The target is a tetratrico peptide repeat group 5 domain-containing protein from a marine sediment metagenome.

Target sequence: MPNLTEQKRKANELRKAGNCKEALLLYRNLWKETGDKFDGAGFLHCLRKLELFDEAIVLADELIVKYPNFQNAFFVLIDSNYS

Starting nanobody, numbered sequentially along the chain: QVQLVESGGGLVQPGGSLRLSCAASGFTFSFSVMNWYRQVPGQGLEWVTSITLKGGEVYADSVKGRFTVSRDNPKSTVSLQMNSLKPEDTGVYYCMALDFGPFFRLHWGQGTQVTVSS

Co-folded model of the target and the binder:
């Protein structure tokens, strides 16, 4: 099992390459183990790109409660679409 | 088309109260996290409070105990009760929606001015 630092590096590489299906598996574990806001942001990005909206809503609720100051960055970091 | 329209701003003395309202249209309001932000003179945009789909309320430390956020899903409104106002609360207050509809959009209102001054 790769350590968390290696899982984070690999998850970020997969996400940037557009492979959200594989990145999601890593981000789910990273969020569970670390609770880190950037791991959560990656997790949310992948859920959105895979159109897993029910899970994305649950995660976004958790992220906003834990990191309220970071919520705008969640959407900007994951999706450049600005309405 | 999406609209968020803030109202209820104004001039109030320190220690006073104001109630802001944000009327929303053009998206499924109950599928959103609603937020209040403020632009304080000489500073960047500052998060004030959020209310989640499930009614969870989160507050910036600077406003805890003084501000209360609420939402009325049938009326598509979010409100901000601001008590014990201080001069540092002065700014333009914006309503912002995290819309979990099919496109996961951010929507911003035009803002309402709050001025706390003697």
């Amino acid at each position: 099992m790769p350590n968390l630092t290696e899982q984070k590096r690999k998850a970020n590489e997969l996400r940037k390459a557009g492979n959200c299906k594989e990145a999601l598996l890593l981000y789910r574990n990273l969020w569970k183990e670390t609770g880190d806001k950037f791991d959560g942001a990656g997790f949310l990005h992948c859920l959105r790109k895979l159109e897993l909206f029910d899970e994305a809503i649950v995660l976004a609720d958790e992220l906003i409660v834990k990191y309220p100051n970071f919520q705008n960055a969640f959407f900007v970091l994951i999706d450049s679409n600005y309405s | 088309q999406v609209q968020l329209v803030e109202s209820g701003g104004g001039l109030v003395q320190p220690g006073g109260s104001l109630r802001l309202s944000c009327a929303a249209s053009g998206f499924t309001f109950s599928f959103s996290v609603m937020n209040w932000y403020r632009q304080v003179p000489g500073q960047g945009l500052e998060w004030v409070t959020s209310i989640t789909l499930k009614g969870g309320e989160v507050y910036a430390d600077s406003v805890k105990g003084r501000f209360t956020v609420s939402r009325d899903n049938p009326k598509s409104t979010v409100s901000l009760q601001m008590n014990s106002l201080k001069p540092e609360d002065t700014g333009v207050y914006y309503c912002m929606a995290l819309d979990f509809g099919p496109f996961f959009r951010l929507h911003w209102g035009q803002g309402t001015q709050v001025t706390v001054s003697s």

All structures here are computed, and every verdict on binding derives from those predictions rather than from measurement.

## Candidate 1: CDR2

According to the model, L53T likely enhances binding greatly. Leucine only rests against target I57. Threonine keeps that contact and also hydrogen-bonds to target D61 through side chain and backbone. Binder K54 gains a backbone bond to D61, while T52 loses its own bond there. A small hydroxyl-bearing residue plausibly suits this junction of hydrocarbon and carboxylate. This candidate becomes the incumbent.

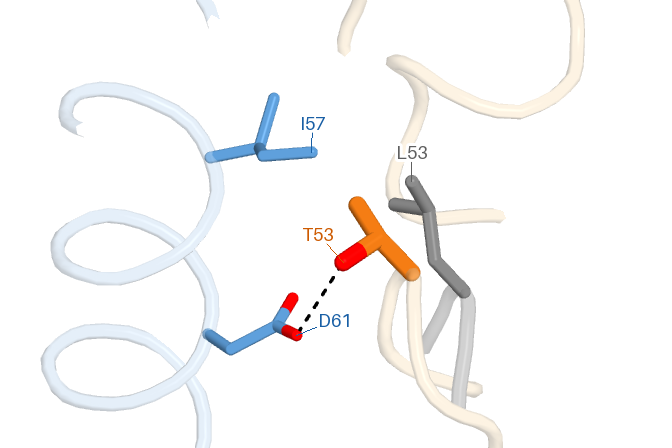
L53T beside target I57 and D61, with the old side chain gray, the new one orange and target residues blue. Each close-up shows one of several predicted models, with close polar atoms joined by dashes; the text counts only contacts that most of the models share.

## Candidate 2: CDR2 and CDR3

With S50D and F100Y, predicted binding is probably far looser than the incumbent's. Aspartate presses on target I64, which serine only grazes, and tyrosine retains phenylalanine's contacts with target L44, A60 and F75. Either polar addition could be costly against these nonpolar residues. Neither is kept.

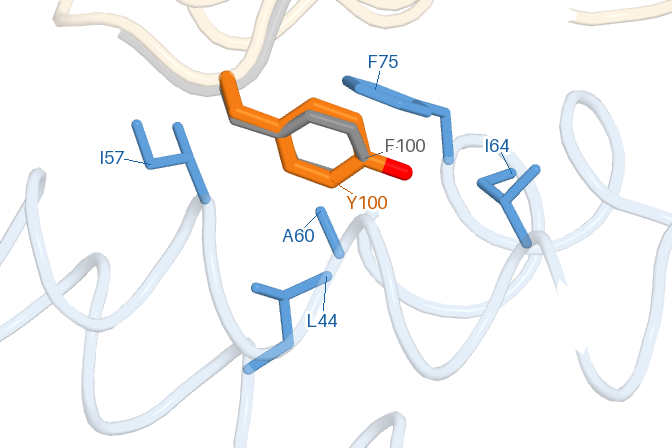
F100Y with target L44, I57, A60, I64 and F75.

## Candidate 3: CDR2 and CDR3

On this prediction, T52V with F100L makes binding stronger. Valine extends threonine's contact with target D61 to the hydrophobic I64 and V65. Leucine trades target L44 and F75 for I57, keeps A60, and joins binder G101 in forming backbone hydrogen bonds to target R48. Better packing and a better-seated loop may both contribute, and the pair is carried forward.

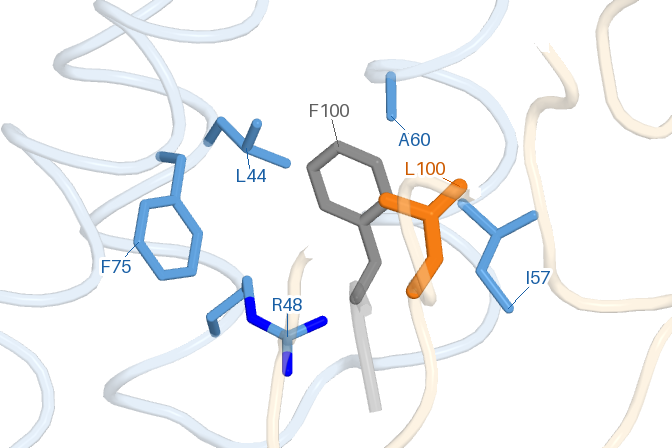
F100L with target L44, R48, I57, A60 and F75.

## Candidate 4: CDR2 and CDR3

Together, K54S, G56E and L106M are a predicted gain for binding. Serine loses lysine's packing on target D61 but preserves the backbone bond. Glutamate reaches target V65, where glycine has no stable contact, and methionine adds target N72 to leucine's contact with F75. The wider footprint may explain the gain, though no single replacement can be credited. All three enter the incumbent.

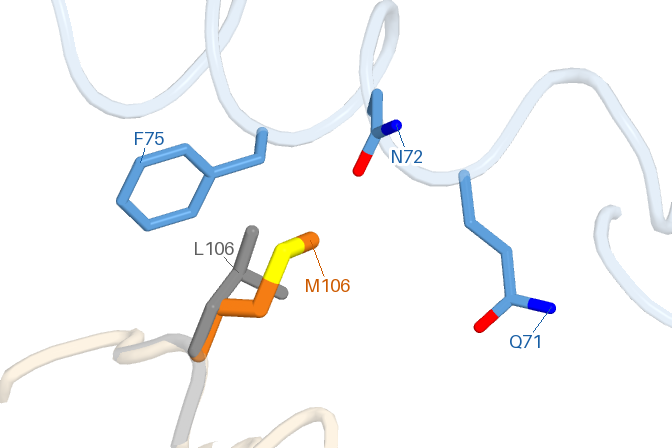
L106M with target Q71, N72 and F75.

## Candidate 5: CDR2 and CDR3

When V58W and L100F are made, computed binding drops sharply. Binder V58 normally lies against target V65, and L100 against I57 and A60, but this candidate cannot be placed reliably on the target. Since earlier incumbents accommodate F100, the bulky tryptophan is the likelier cause. Both are discarded.

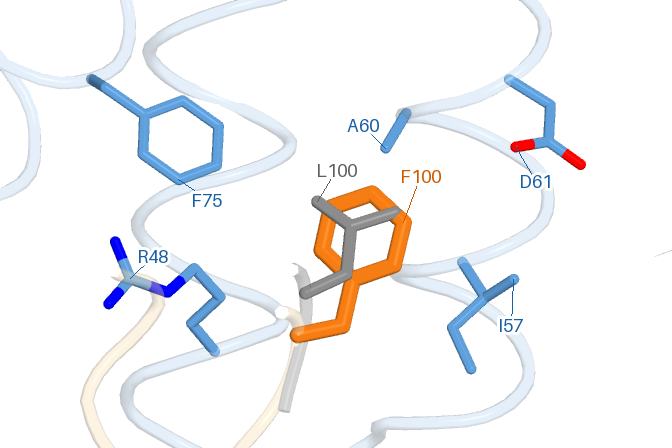
L100F with target R48, I57, A60, D61 and F75.

## Candidate 6: CDR2 and CDR3

The variant carrying T53L, E56Q and M106I is modelled as a far worse binder than the incumbent. Leucine loses threonine's side-chain bond to target D61 and its contact with I57. Glutamine still meets target V65, while isoleucine holds F75 but lets go of N72. The lost hydroxyl is a plausible cause, given candidate 1, and the incumbent stands.

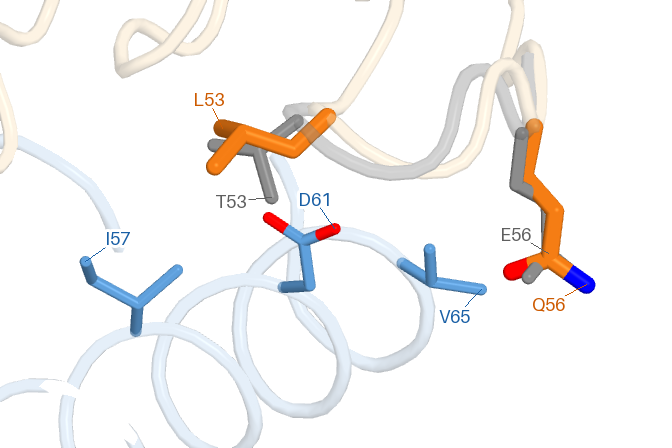
T53L and E56Q with target I57, D61 and V65.

## Candidate 7: CDR2

The model suggests that T53S with V58I likely diminishes binding. Serine keeps both hydrogen bonds to target D61 but no longer packs on it or on I57. Isoleucine spreads from target V65 to I64 and P68, while binder W47 loses target N69 and binder R105 loses its salt bridge to target D79. Threonine's methyl group may matter alongside its hydroxyl, although the replacements are not separated. Neither is adopted.

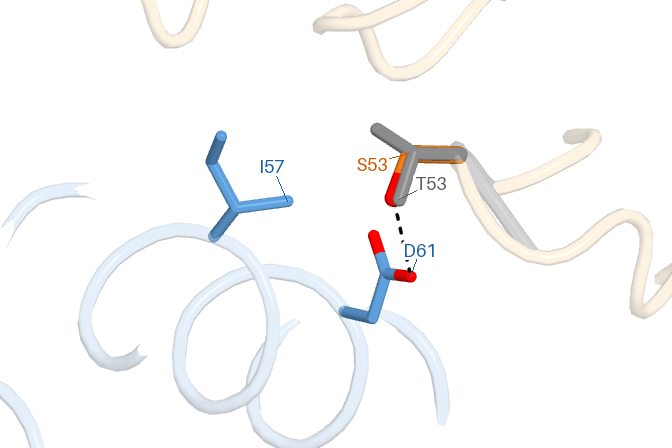
T53S with target I57 and D61.

## Candidate 8: CDR3

P102R is probably indistinguishable from the incumbent in predicted binding. Arginine retains the backbone bond to target R48 and adds contact with F53, while the binder's salt bridge to D79 disappears. A main-chain bond can survive a very different side chain, which may explain the tolerance. Proline stays.

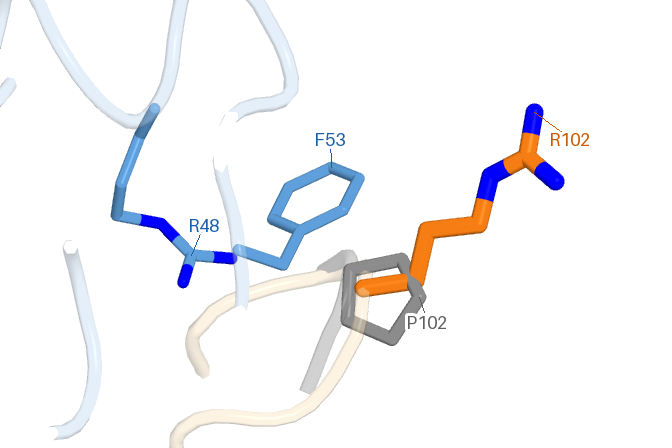
P102R with target R48 and F53.

## Candidate 9: CDR3

By this prediction, L100G with P102F makes binding weaker. Glycine gives up leucine's packing on target I57 and A60, and phenylalanine finds no lasting partner. Binder positions 100 to 102 all lose their backbone bonds to target R48. New contacts from neighbouring residues apparently fail to compensate, so the incumbent remains.

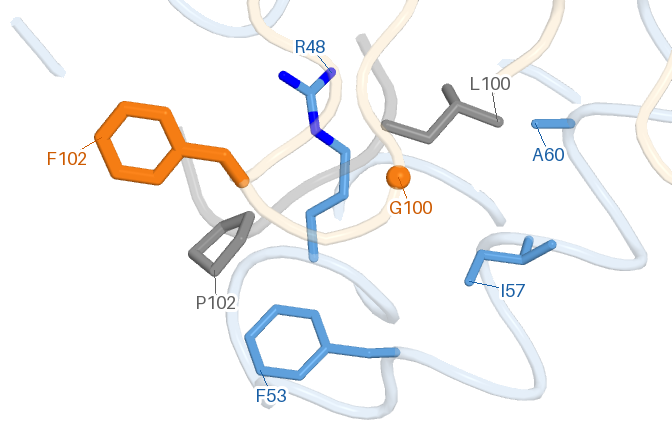
L100G and P102F with target R48, F53, I57 and A60.

## Candidate 10: CDR2

In the model, S50W with V58Y is a large loss for binding. The incumbent's serine hydrogen-bonds to target Q71 and its valine touches V65. With two aromatic rings in their place, no dependable binding arrangement emerges. Crowding is a reasonable inference, and the pair is dropped.

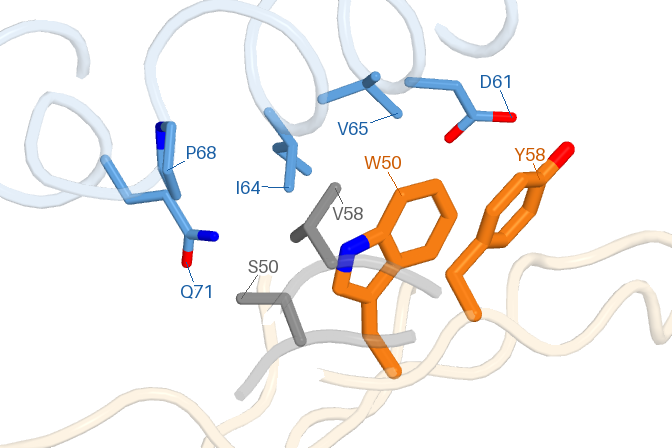
S50W and V58Y with target D61, I64, V65, P68 and Q71.

## Candidate 11: CDR3

With F103E, computed binding stays about where it is. Both side chains merely brush target R48, and glutamate forms no salt bridge with it. A nearby opposite charge evidently does not guarantee a gain. The incumbent keeps F103.

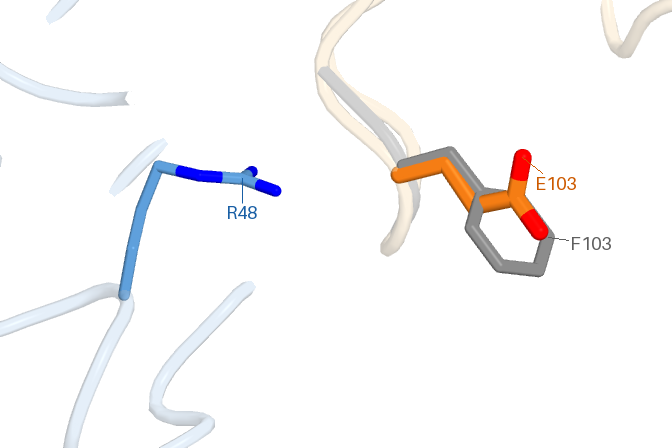
F103E near target R48.

## Candidate 12: CDR1

The V33A variant is predicted to bind about as well as the incumbent. Alanine all but loses valine's contact with target I64. That contact seems dispensable, perhaps because binder V52 also covers I64. Valine is retained.

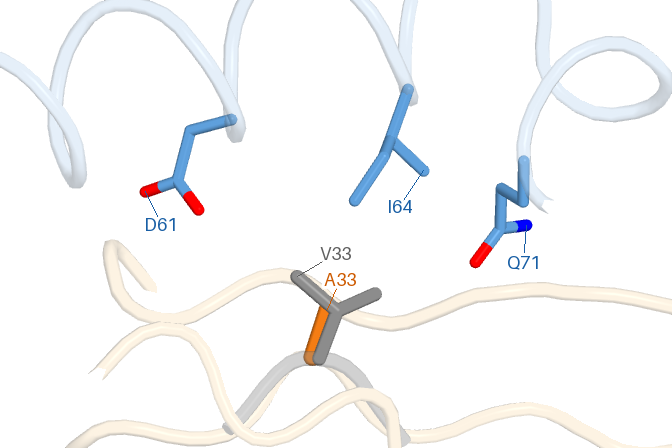
V33A with target D61, I64 and Q71.

## Candidate 13: all three CDRs

From the model, combining V33Y, S50G and L100I likely diminishes binding severely. Tyrosine reaches beyond target I64 to F75 and Q71, hydrogen-bonding to the latter, but binder positions 35 and 50 both lose their bonds to Q71. Isoleucine keeps leucine's packing without the backbone bond to target R48. The new contacts seem a poor exchange for those lost, and none of the replacements is kept.

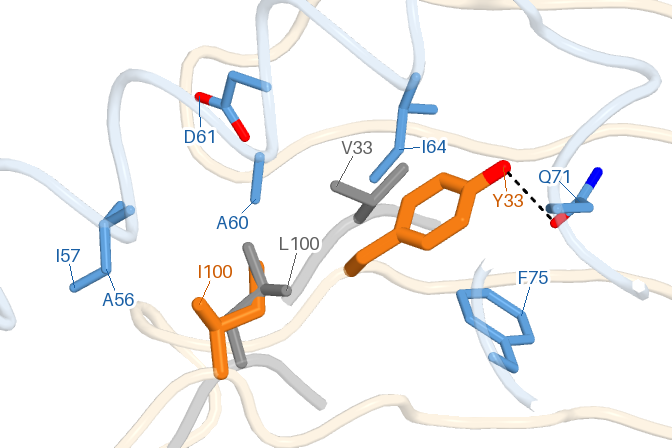
L100I and V33Y with target A56, I57, A60, D61, I64, Q71 and F75.

## Candidate 14: CDR3

For R105K, modelled binding is probably no different from the incumbent's. Lysine abandons arginine's salt bridge to target D79 and only skims F75. As candidate 8 also suggests, this bridge appears to contribute little. Arginine stays.

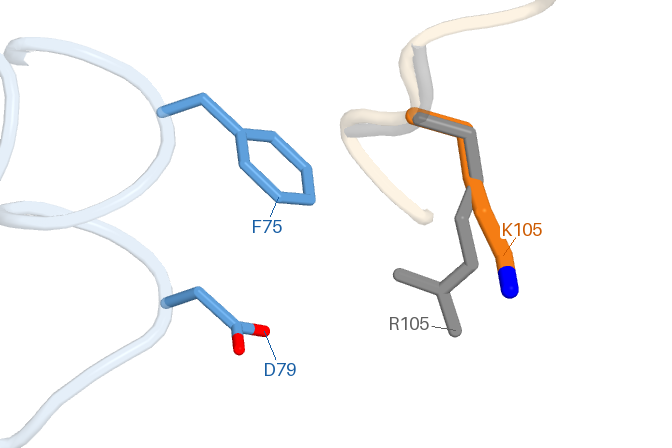
R105K with target F75 and D79.

## Candidate 15: CDR1 and CDR2

On this prediction, V33N with S54R makes binding much weaker. Asparagine still touches target I64, and arginine keeps the backbone bond to D61. Binder W47 loses target N69 and binder R105 loses D79, but such losses also occur without penalty, so the contacts do not explain the result. A polar amide against I64 may be costly. The incumbent is unchanged.

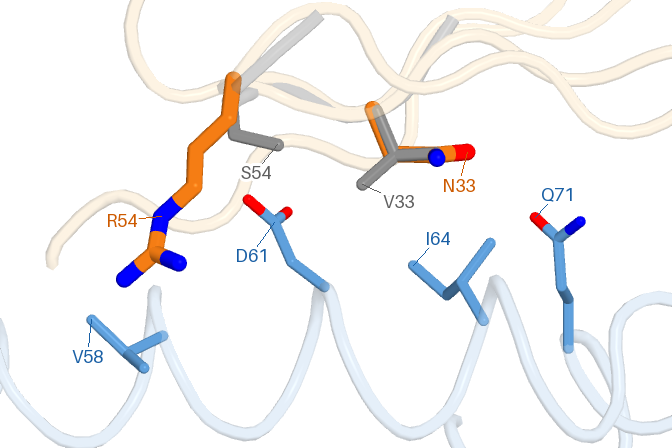
V33N and S54R with target V58, D61, I64 and Q71.

## Candidate 16: CDR1 and CDR3

Together, F31W, L100H and F104I are a predicted loss for binding. Tryptophan meets target I57 as phenylalanine does. Histidine keeps I57 but loses target A60 and the backbone bond to R48, while isoleucine holds target R48, F75 and I78 but misses F74. A poorer CDR3 fit is a plausible cause, and all three are rejected.

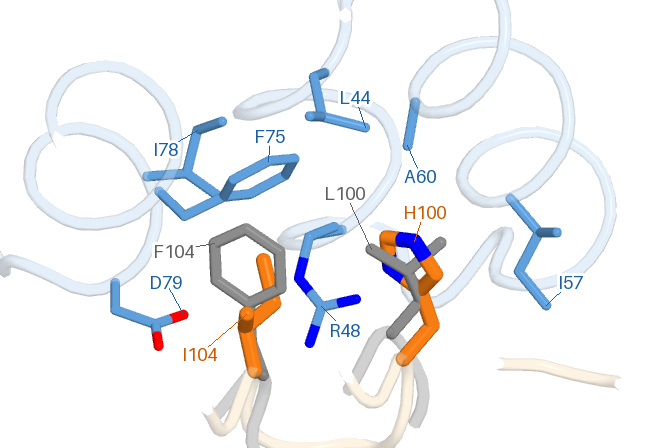
F104I and L100H with target L44, R48, I57, A60, F75, I78 and D79.

## What the target wants from a binder

Candidate 4 is the best overall. It carries T52V, L53T, K54S, G56E, F100L and L106M, and is predicted to bind far better than the starting nanobody.

Final sequence: QVQLVESGGGLVQPGGSLRLSCAASGFTFSFSVMNWYRQVPGQGLEWVTSIVTSGEEVYADSVKGRFTVSRDNPKSTVSLQMNSLKPEDTGVYYCMALDLGPFFRMHWGQGTQVTVSS

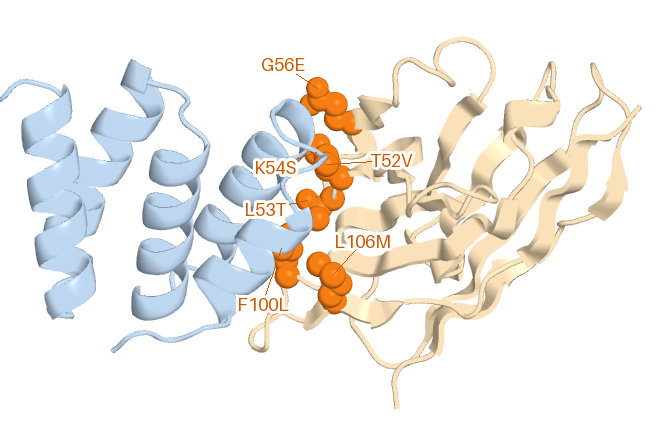
The final complex, with the target pale blue, the binder pale orange and side chains that differ from the start as orange spheres.

The predictions favor compact nonpolar side chains against the target helix bearing I57, A60, I64 and V65, supplied by binder V52, V58 and L100. The clearest preference is threonine at binder position 53, which both packs on target I57 and hydrogen-bonds to D61. Binder S54 adds a backbone bond to D61, and E56 reaches target V65.

Elsewhere, the favored design uses small polar residues, N35 and S50, to engage target Q71, and the backbone of binder positions 100 to 102 to hold target R48. The aromatic F104 and flexible M106 cover the region around target F75. Binder positions 102, 103 and 105 each tolerate the lone replacement tried, and position 33 accepts alanine.

The predictions argue against bulky aromatics at binder positions 33, 50 and 58, polar groups facing target I64, and changes that cost the hydrogen bonds to target D61, Q71 or R48. These warnings rest largely on combined replacements, so the blame on any one residue remains an inference.